# A minibinder for the damage-inducible protein DinB

The target is the damage-inducible protein DinB from *Phyllobacterium*.

Target sequence: MKKHFLRLAHYNQWANRQIYNAAGLLDKDDYFADRRAYFKSMHGTLNHLLAVDKLWFGRFTGDLYALPSYDVILHDNFHELQAVRAAFDDHIIAVVEAINEADIVAPFRWIMINGEPYTSTLDRCLTQIFNHQTHHRGQAHTLLSQLTGDAPALDFFFCMNDDFNESIEA

Starting binder sequence: DINKEILELLEKIIFDSPYKEIGQILYVAWYKAKVKNDKETLKIILEILRKLMKIVEKEEKKKQ

Computed backbone of the complex, before any changes:
């Protein structure tokens, strides 16, 4: 199971590079405009993606990030947001690499912001956060398509081979 | 780090003690204090958790 999640972590890094490079080419007004996406704008969507990743990976490492709100804007400056995203994607890969194979199917406990305790398995929690990434990246991809008529292909298909390396695509 | 100790104590109280509801109230208070970086509130919460944990430990010894 570890190799599967490591491939998802590398896919996440590659996909984020694609979406952020494309978002960086948008006019400022288009990037910030409320396009009626779930998190309003491209900027809101990219900040949400980072915020929830920080929440979940903080749970996994025991260094909890206290998320102020699900619609928080962590970084107003796009290039700062892009740099933080890139560094955090390296961190995600390192966290997944450090997980022992036995721990992946083991019980994992966390507490929600309202104090409610949950127990599941770590593999289900990892599946949740990687699925959440793809869900909201799809929203970002739709915004790019609508704004530019051209959006990068983000299909997981491009990382199915055993030799996939996110750095080759960047 | 004070927040790591608070979380460890909260997890023990919420998951592994008869004081789940008190623990949940303290978790919510802690989370708000952590978002604001309210260091004085963090210290108070830690003191409360340490006292509560002593009660938990004393009760566990009675069962032995």
């Amino acid at each position: 199971m570890k190799k599967h999640f490591l491939r998802l972590a590398h896919y996440n890094q590659w996909a984020n590079r694609q979406i952020y490079n494309a978002a960086g080419l948008l006019d400022k007004d288009d990037y910030f405009a409320d396009r009626r996406a779930y998190f309003k704008s491209m900027h809101g969507t990219l900040n949400h993606l980072l915020a929830v990743d920080k929440l979940w990976f903080g749970r996994f490492t025991g260094d909890l990030y206290a998320l102020p709100s699900y619609d928080v804007i962590l970084h107003d400056n796009f290039h700062e947001l892009q740099a933080v995203r890139a560094a955090f994607d390296d961190h995600i890969i390192a966290v997944v690499e450090a997980i022992n194979e036995a721990d992946i199917v083991a019980p994992f406990r966390w507490i929600m912001i309202n104090g409610e305790p949950y127990t599941s398995t770590l593999d289900r929690c990892l599946t949740q956060i990687f699925n959440h990434q793809t869900h909201h990246r799809g929203q970002a991809h739709t915004l790019l398509s609508q704004l530019t008529g051209d959006a990068p292909a983000l299909d997981f298909f491009f990382c199915m081979n055993d030799d996939f390396n996110e750095s080759i695509e960047a | 780090d004070i927040n790591k100790e608070i979380l460890e104590l909260l997890e023990k109280i919420i998951f592994d003690s008869p004081y789940k509801e008190i623990g949940q109230i303290l978790y919510v208070a802690w989370y708000k204090a952590k978002v604001k970086n309210d260091k004085e509130t963090l210290k108070i919460i830690l003191e409360i958790l340490r006292k509560l944990m002593k009660i938990v430990e004393k009760e566990e010894k009675k069962k032995q």

Every structure and every shift in binding described here is computed, not measured.

## Trial 1: K12D, W30A and Y31L

In the starting binder, K12 on helix 1 has no steady partner. On helix 2, W30 rests against target L64, while Y31 touches target L64, A66, L67 and I113 and hydrogen-bonds to the L67 backbone.

The predicted interaction between the target and the K12D/W30A/Y31L variant benefits, and all three changes are kept. A30 only grazes target L64, and L31 retains target L64, A66 and I113. Binder K4 now bonds to the backbone of target T61 and binder L7 reaches target G62 and D63, although Q24 loses its bond to target E116. Smaller side chains may let helix 1 settle closer.

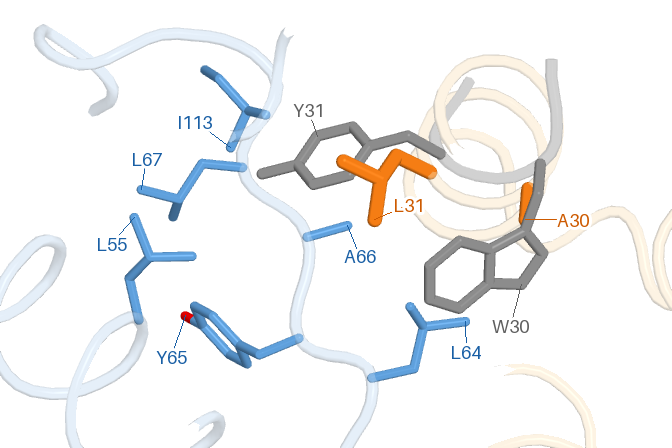
Y31L and W30A near target L64, A66 and I113, with old side chains gray, new ones orange and target residues blue. Dashes in these pictures mark polar contacts in a single prediction; only those that persist from model to model count as bonds in the text.

## Trial 2: L7Q, I14V and L31Q

Binder L7 lies against target G62, D63 and L64, I14 against target I111 and P117, and L31 against target L64, A66 and I113.

The sequence containing these changes is predicted to bind far more loosely than the best design so far and is dropped. V14 keeps its partners, but Q7 retains only target L64, and Q31 only target A66. Polar amides are probably poor substitutes for leucine on this largely nonpolar surface.

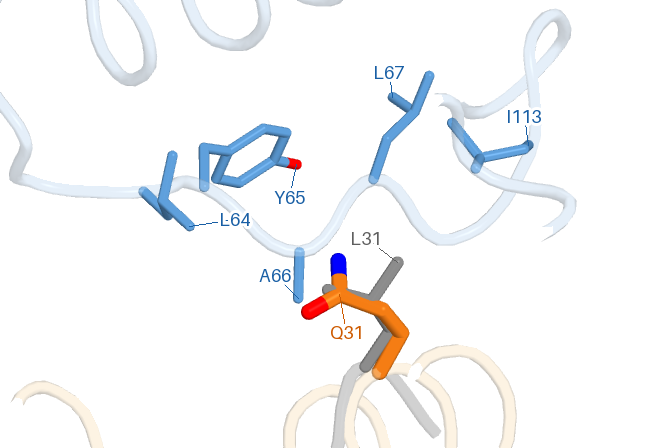
L31Q beside target L64, A66 and I113.

## Trial 3: F15P and A30P

F15, on binder helix 1, covers target strand residues R109, W110, I111, P117 and Y118. Binder A30 brushes target L64.

With F15P and A30P, the binder's modelled hold on the target loosens sharply, and neither is kept. The variant cannot be placed reliably, so its contacts are unknown. Proline lacks the backbone NH used in helical hydrogen bonds and may disturb both helices, besides removing a broad aromatic contact.

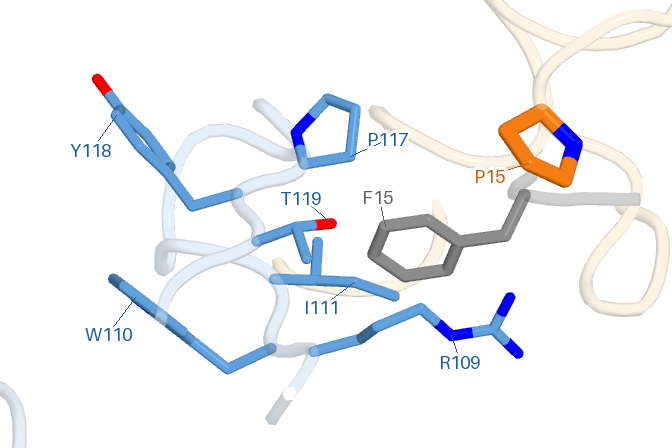
F15P, laid onto the earlier design's pose, near target R109, W110, P117 and Y118.

## Trial 4: F15I and Q24R

Binder F15 spans the target strands, while Q24, on helix 2, touches target G115 and hydrogen-bonds to its backbone.

The computed interaction of the F15I/Q24R variant loses much strength against the best design so far, which stands. No dependable binding geometry emerges. Isoleucine may cover less surface than the flat ring, and arginine may be too long for the backbone bond, but their effects cannot be separated.

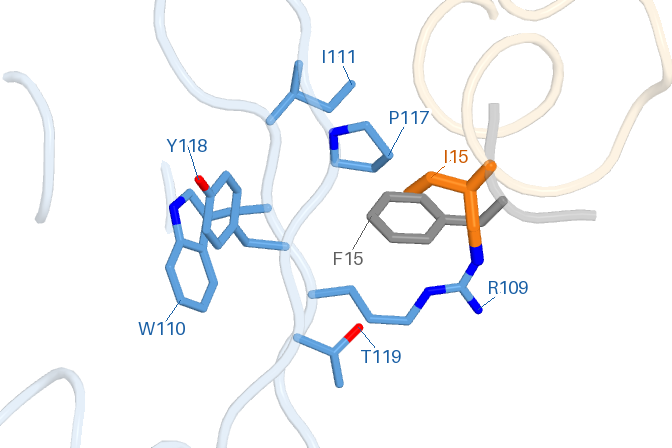
F15I beside target R109, I111, P117 and Y118.

## Trial 5: D16E, Y27D and K34Y

Binder D16, on helix 1, forms a salt bridge with target R109. On helix 2, Y27 touches target I111 and G115 and bonds to the I111 backbone, while K34 touches target L64 and bonds to its backbone.

Introducing these changes greatly lowers the binder's predicted affinity, and they are discarded. The variant's position on the target is uncertain. One plausible cost is exchanging an aromatic ring for a short, charged side chain beside nonpolar target I111.

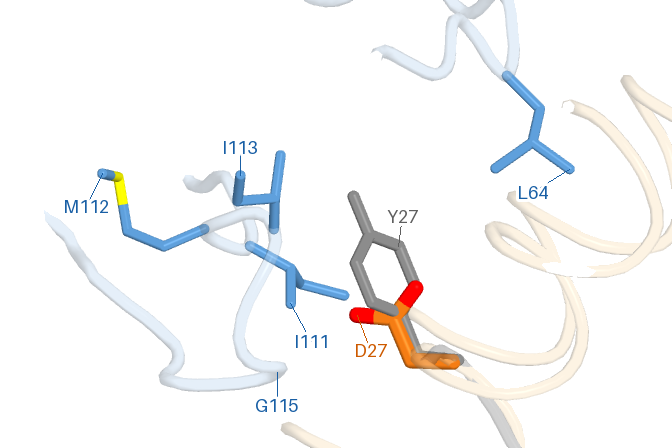
Y27D, superimposed on the earlier design's pose, near target I111, I113 and G115.

## Trial 6: K20F and L31F

K20, on binder helix 2, leans on target P117. Binder L31 sits among target L64, A66 and I113.

The modelled interaction between the target and the K20F/L31F variant suffers badly, so K20 and L31 stay. F20 finds no steady partner, and F31 trades target L64 for L67. Binder L7 also loses target L64. Rigid rings may fit these sites less well than the more adaptable chains they replace.

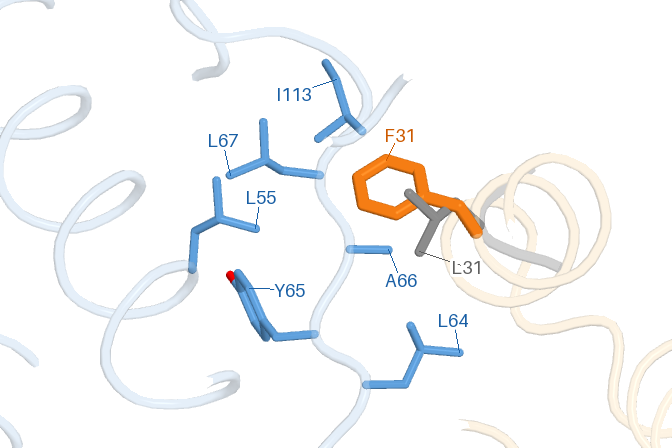
L31F among target L64, A66, L67 and I113.

## Trial 7: I14Y and F15Y

Binder I14 and F15 share target I111 and P117, with F15 extending to target R109, W110 and Y118.

The sequence containing both tyrosines is expected to bind much more loosely and is set aside. There is no trustworthy arrangement from which to read contacts. Added bulk at position 14 could crowd the target strands, or the hydroxyl at position 15 could be buried without a partner.

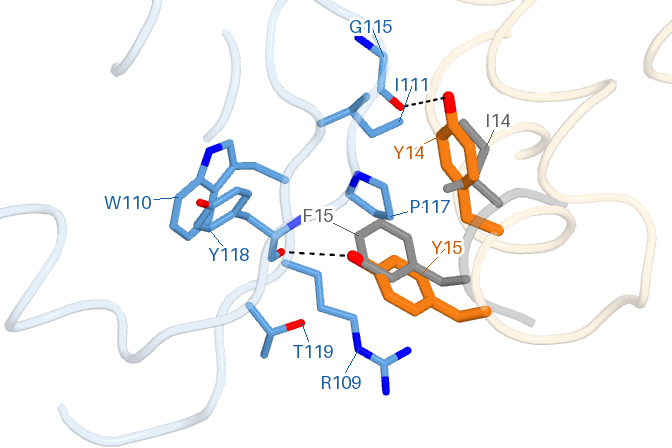
F15Y and I14Y near target R109, I111, P117 and Y118.

## Trial 8: Q24E and V28A

Binder Q24 hydrogen-bonds to the backbone of target G115, and V28, one helical turn along, touches target N114.

With Q24E and V28A, the binder's predicted hold loosens greatly, and the pair is dropped. E24 still touches target G115 but makes no hydrogen bond, and A28 has no steady contact. Unlike glutamine, charged glutamate cannot donate to a backbone carbonyl, which may account for part of the loss.

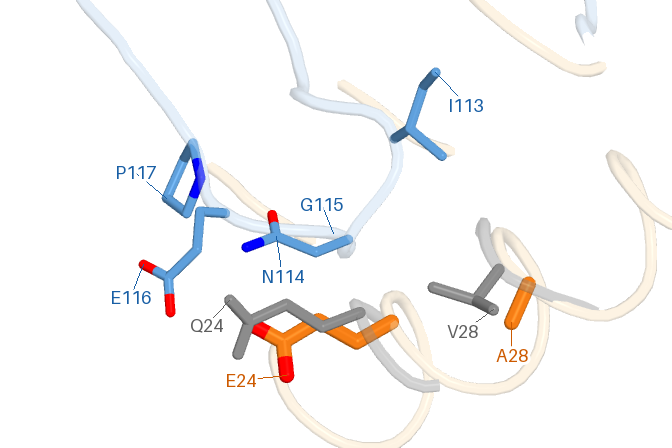
Q24E and V28A beside target N114, G115 and E116.

## Trial 9: I14D and Y27L

Binder I14 rests on target I111 and P117. Binder Y27 meets target I111 and G115 and bonds to the former's backbone.

The interaction made by the I14D/Y27L variant is computed to be far weaker than that of the best design so far, which remains in place. The binding geometry is unresolved. Burying aspartate against nonpolar residues is likely to be costly, and leucine may not replace the ring's reach.

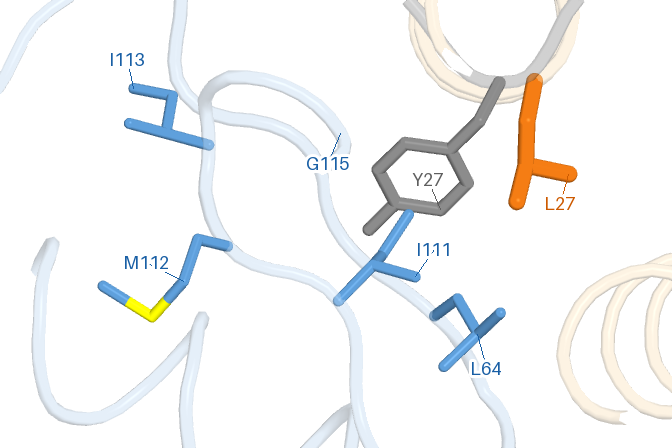
Y27L near target I111, I113 and G115.

## Trial 10: A30W and L31Y

Binder A30 skims target L64, and L31 touches target L64, A66 and I113. The changes restore both starting residues while leaving binder D12.

Introducing A30W and L31Y lowers the predicted affinity, so the smaller residues stay. W30 again rests on target L64 and Y31 bonds to the backbone of target L67, but the helix 1 contacts gained in trial 1 disappear. This suggests that the smaller pair helps by letting helix 1 approach, even at the price of hydrogen bonds.

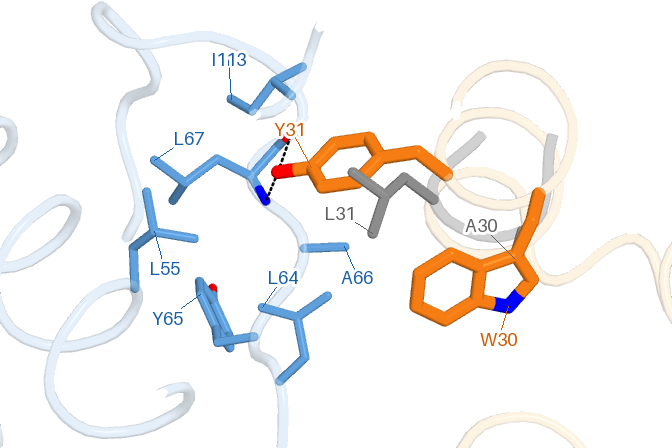
L31Y and A30W beside target L64, A66, L67 and I113.

## Trial 11: D1S and V35L

D1, at the binder's N-terminus, lies near the like charge of target D63. V35, on helix 2, touches target loop residues A66 and P68.

The computed interaction between the target and the D1S/V35L variant benefits, making it the best design so far. S1 has no steady contact, while L35 adds target L67 to its partners. Relief of charge repulsion, fuller coverage of the loop, or both could explain the gain.

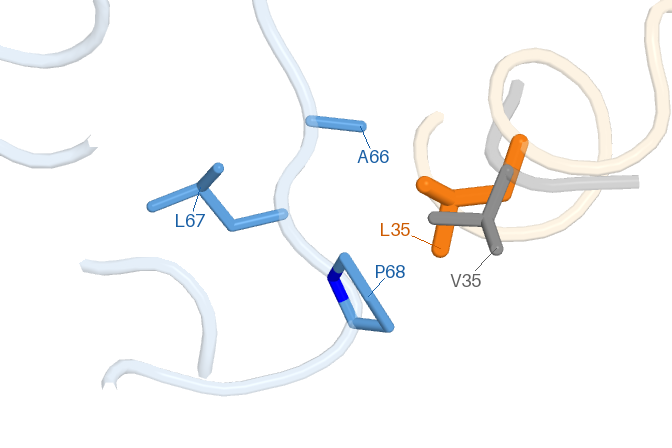
V35L against target A66, L67 and P68.

## Trial 12: D16S and L35I

Binder D16 pairs with the opposite charge of target R109, and L35 spans target A66, L67 and P68.

The sequence containing D16S and L35I is predicted to bind more loosely and is not kept. S16 scarcely reaches target R109, and I35 loses target L67. Both the missing salt bridge and isoleucine's branching close to the backbone may contribute.

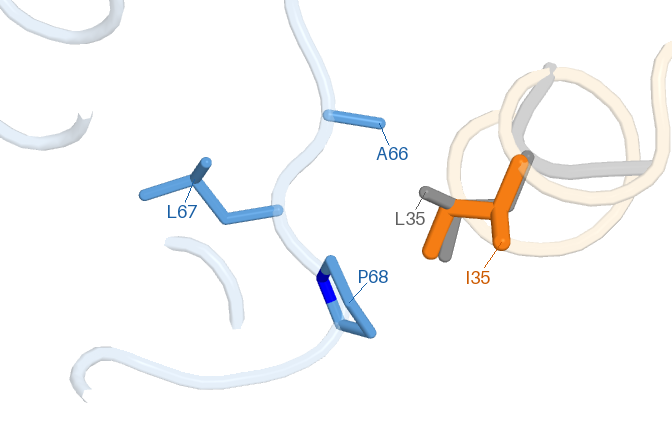
L35I beside target A66, L67 and P68.

## Trial 13: K20R and V28L

Binder K20 lies on target P117, and V28 on target N114.

With K20R and V28L, the binder's modelled hold is essentially unchanged, and the best design so far stays as it is. Both new residues keep the old partners. Elsewhere, binder L7 regains target L64, while F15 loses target I111. These sites appear to tolerate somewhat larger side chains of the same chemical kind.

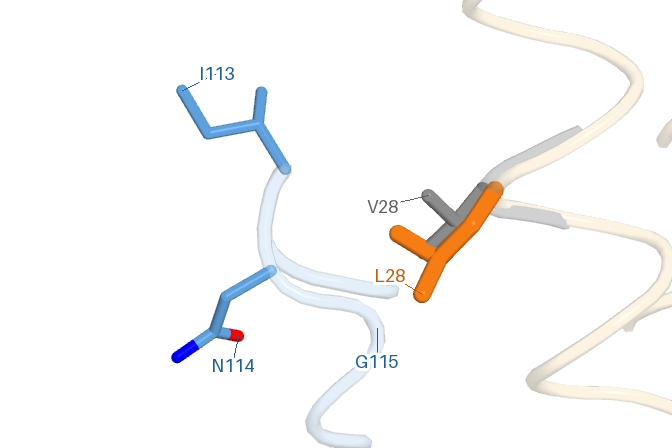
V28L near target I113, N114 and G115.

## Trial 14: A30V and L35V

Binder A30 makes only glancing contact with target L64, whereas L35 covers target A66, L67 and P68.

The predicted interaction of the A30V/L35V variant loses strength against the best design so far, and both changes are dropped. V30 still only grazes target L64, and V35 gives up target L67. Valine thus seems to add little at position 30 and to be too short at position 35.

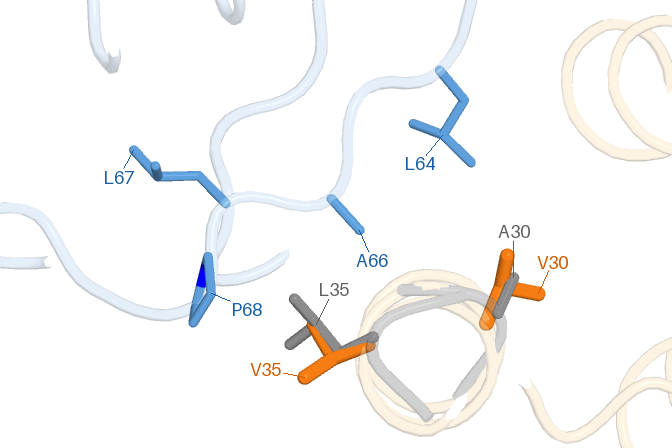
L35V and A30V near target L64, A66, L67 and P68.

## Trial 15: N3M, D16E and L35Y

N3, on binder helix 1, brushes target L64. Binder D16 pairs with target R109, and L35 lies along target A66, L67 and P68.

Introducing these changes sharply lowers the expected affinity, and none is retained. M3 has no steady partner, E16 preserves the salt bridge, and Y35 touches only target P68. Binder K4 also loses its bonds to target T61 and D63. Tyrosine may be too bulky for the loop and shift the binder, although its effect is not isolated.

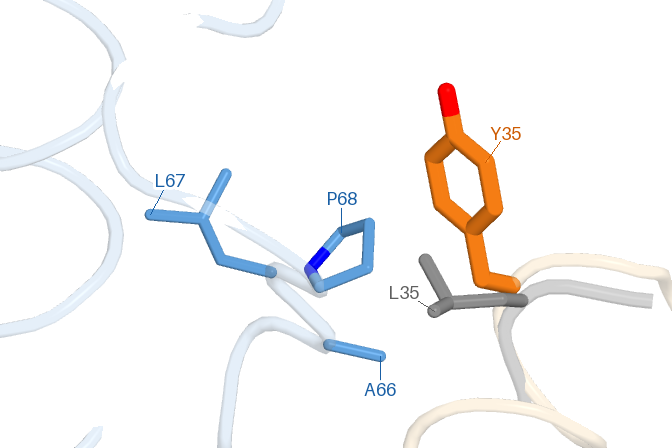
L35Y beside target A66, L67 and P68.

## Trial 16: E11I and Y27F

E11, on binder helix 1, hardly reaches target R109 and I111. Binder Y27 touches target I111 and G115 and hydrogen-bonds to the I111 backbone.

The modelled interaction between the target and the E11I/Y27F variant benefits, and both changes are carried forward. I11 settles against target R109, W110 and I111. F27 gives up the hydrogen bond but adds target L64 and I113. Broader nonpolar contact from the pair probably outweighs the lost bond.

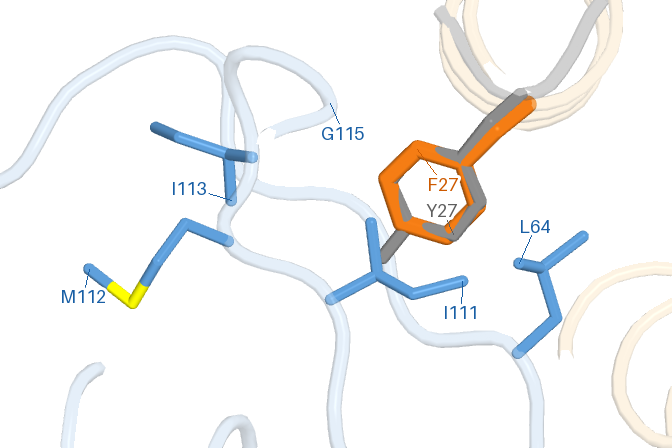
Y27F among target L64, I111, I113 and G115.

## Trial 17: F27L and L35V

Binder F27 links target L64 with I111, I113 and G115, while binder L35 covers target A66, L67 and P68.

The sequence containing F27L and L35V is computed to bind far more loosely and is discarded. L27 retains only target I111 and G115, and V35 only target P68. Both replacements are nonpolar, which suggests that reach and shape matter here as well as hydrophobicity.

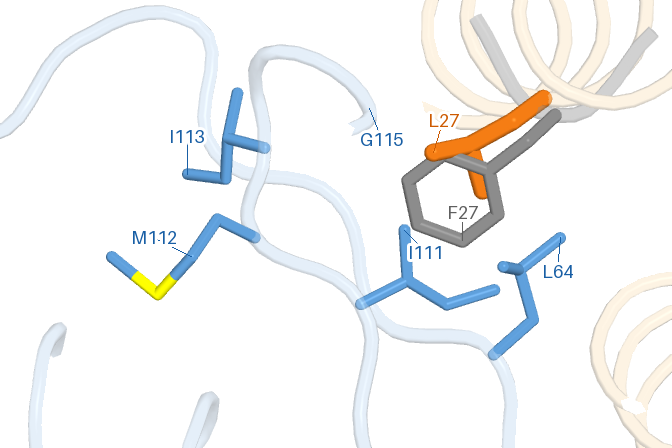
F27L near target L64, I111, I113 and G115.

## Trial 18: L10K and Q24H

L10, on binder helix 1, lightly touches target I111. Binder Q24 rests on target G115 and bonds to its backbone.

With L10K and Q24H, the binder's predicted hold loosens greatly, and neither is kept. The variant has no reliable placement, so contacts cannot explain the result. Lysine might disturb the binder's own packing, and histidine might not reproduce glutamine's hydrogen-bond geometry.

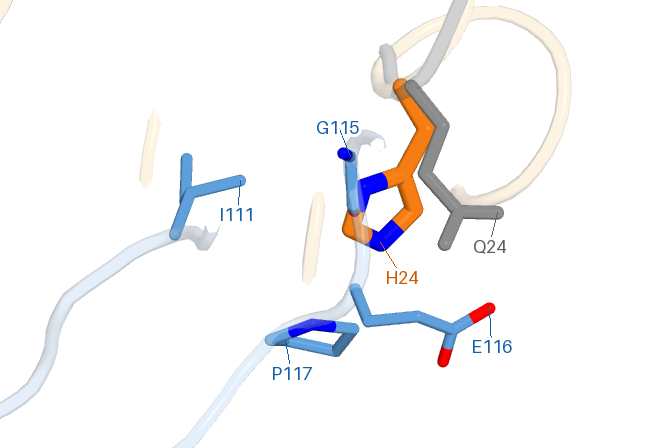
Q24H, overlaid on the earlier design's pose, near target G115, E116 and P117.

## The final design

The best design overall comes from trial 16. It carries D1S, E11I, K12D, Y27F, W30A, Y31L and V35L, and its predicted binding is far better than that of the starting binder.

Final sequence: SINKEILELLIDIIFDSPYKEIGQILFVAALKAKLKNDKETLKIILEILRKLMKIVEKEEKKKQ

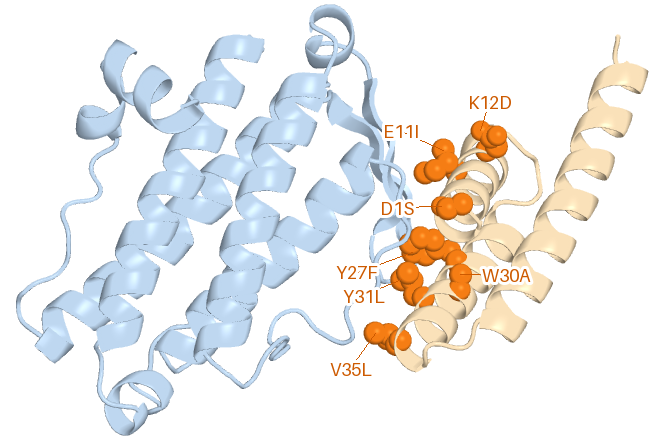
The final complex, with the target pale blue, the binder pale orange and side chains that differ from the start as orange spheres.

## What this target wants from a binder

The predictions favor closely fitted nonpolar side chains on both helices, although the grouped changes make each individual preference an inference. On helix 1, they favor I11, I14 and F15 over the target strands around I111 and P117, and L7 beside target G62 to L64. On helix 2, they favor F27 and L31 between target L64 and I113, a small alanine at position 30, and L35 along target A66 to P68.

The favored polar contacts are an acidic residue at binder position 16 for target R109 and glutamine at position 24 for the backbone of target G115. A neutral first residue may avoid repulsion from target D63, and binder positions 20 and 28 tolerate conservative changes.

The predictions disfavor proline within the helices, polar or charged replacements at binder positions 7, 14, 27 and 31, and aromatic bulk at 30, 31 and 35. They also weigh against giving up phenylalanine at 15 or 27, or exchanging leucine at 35 for valine or isoleucine.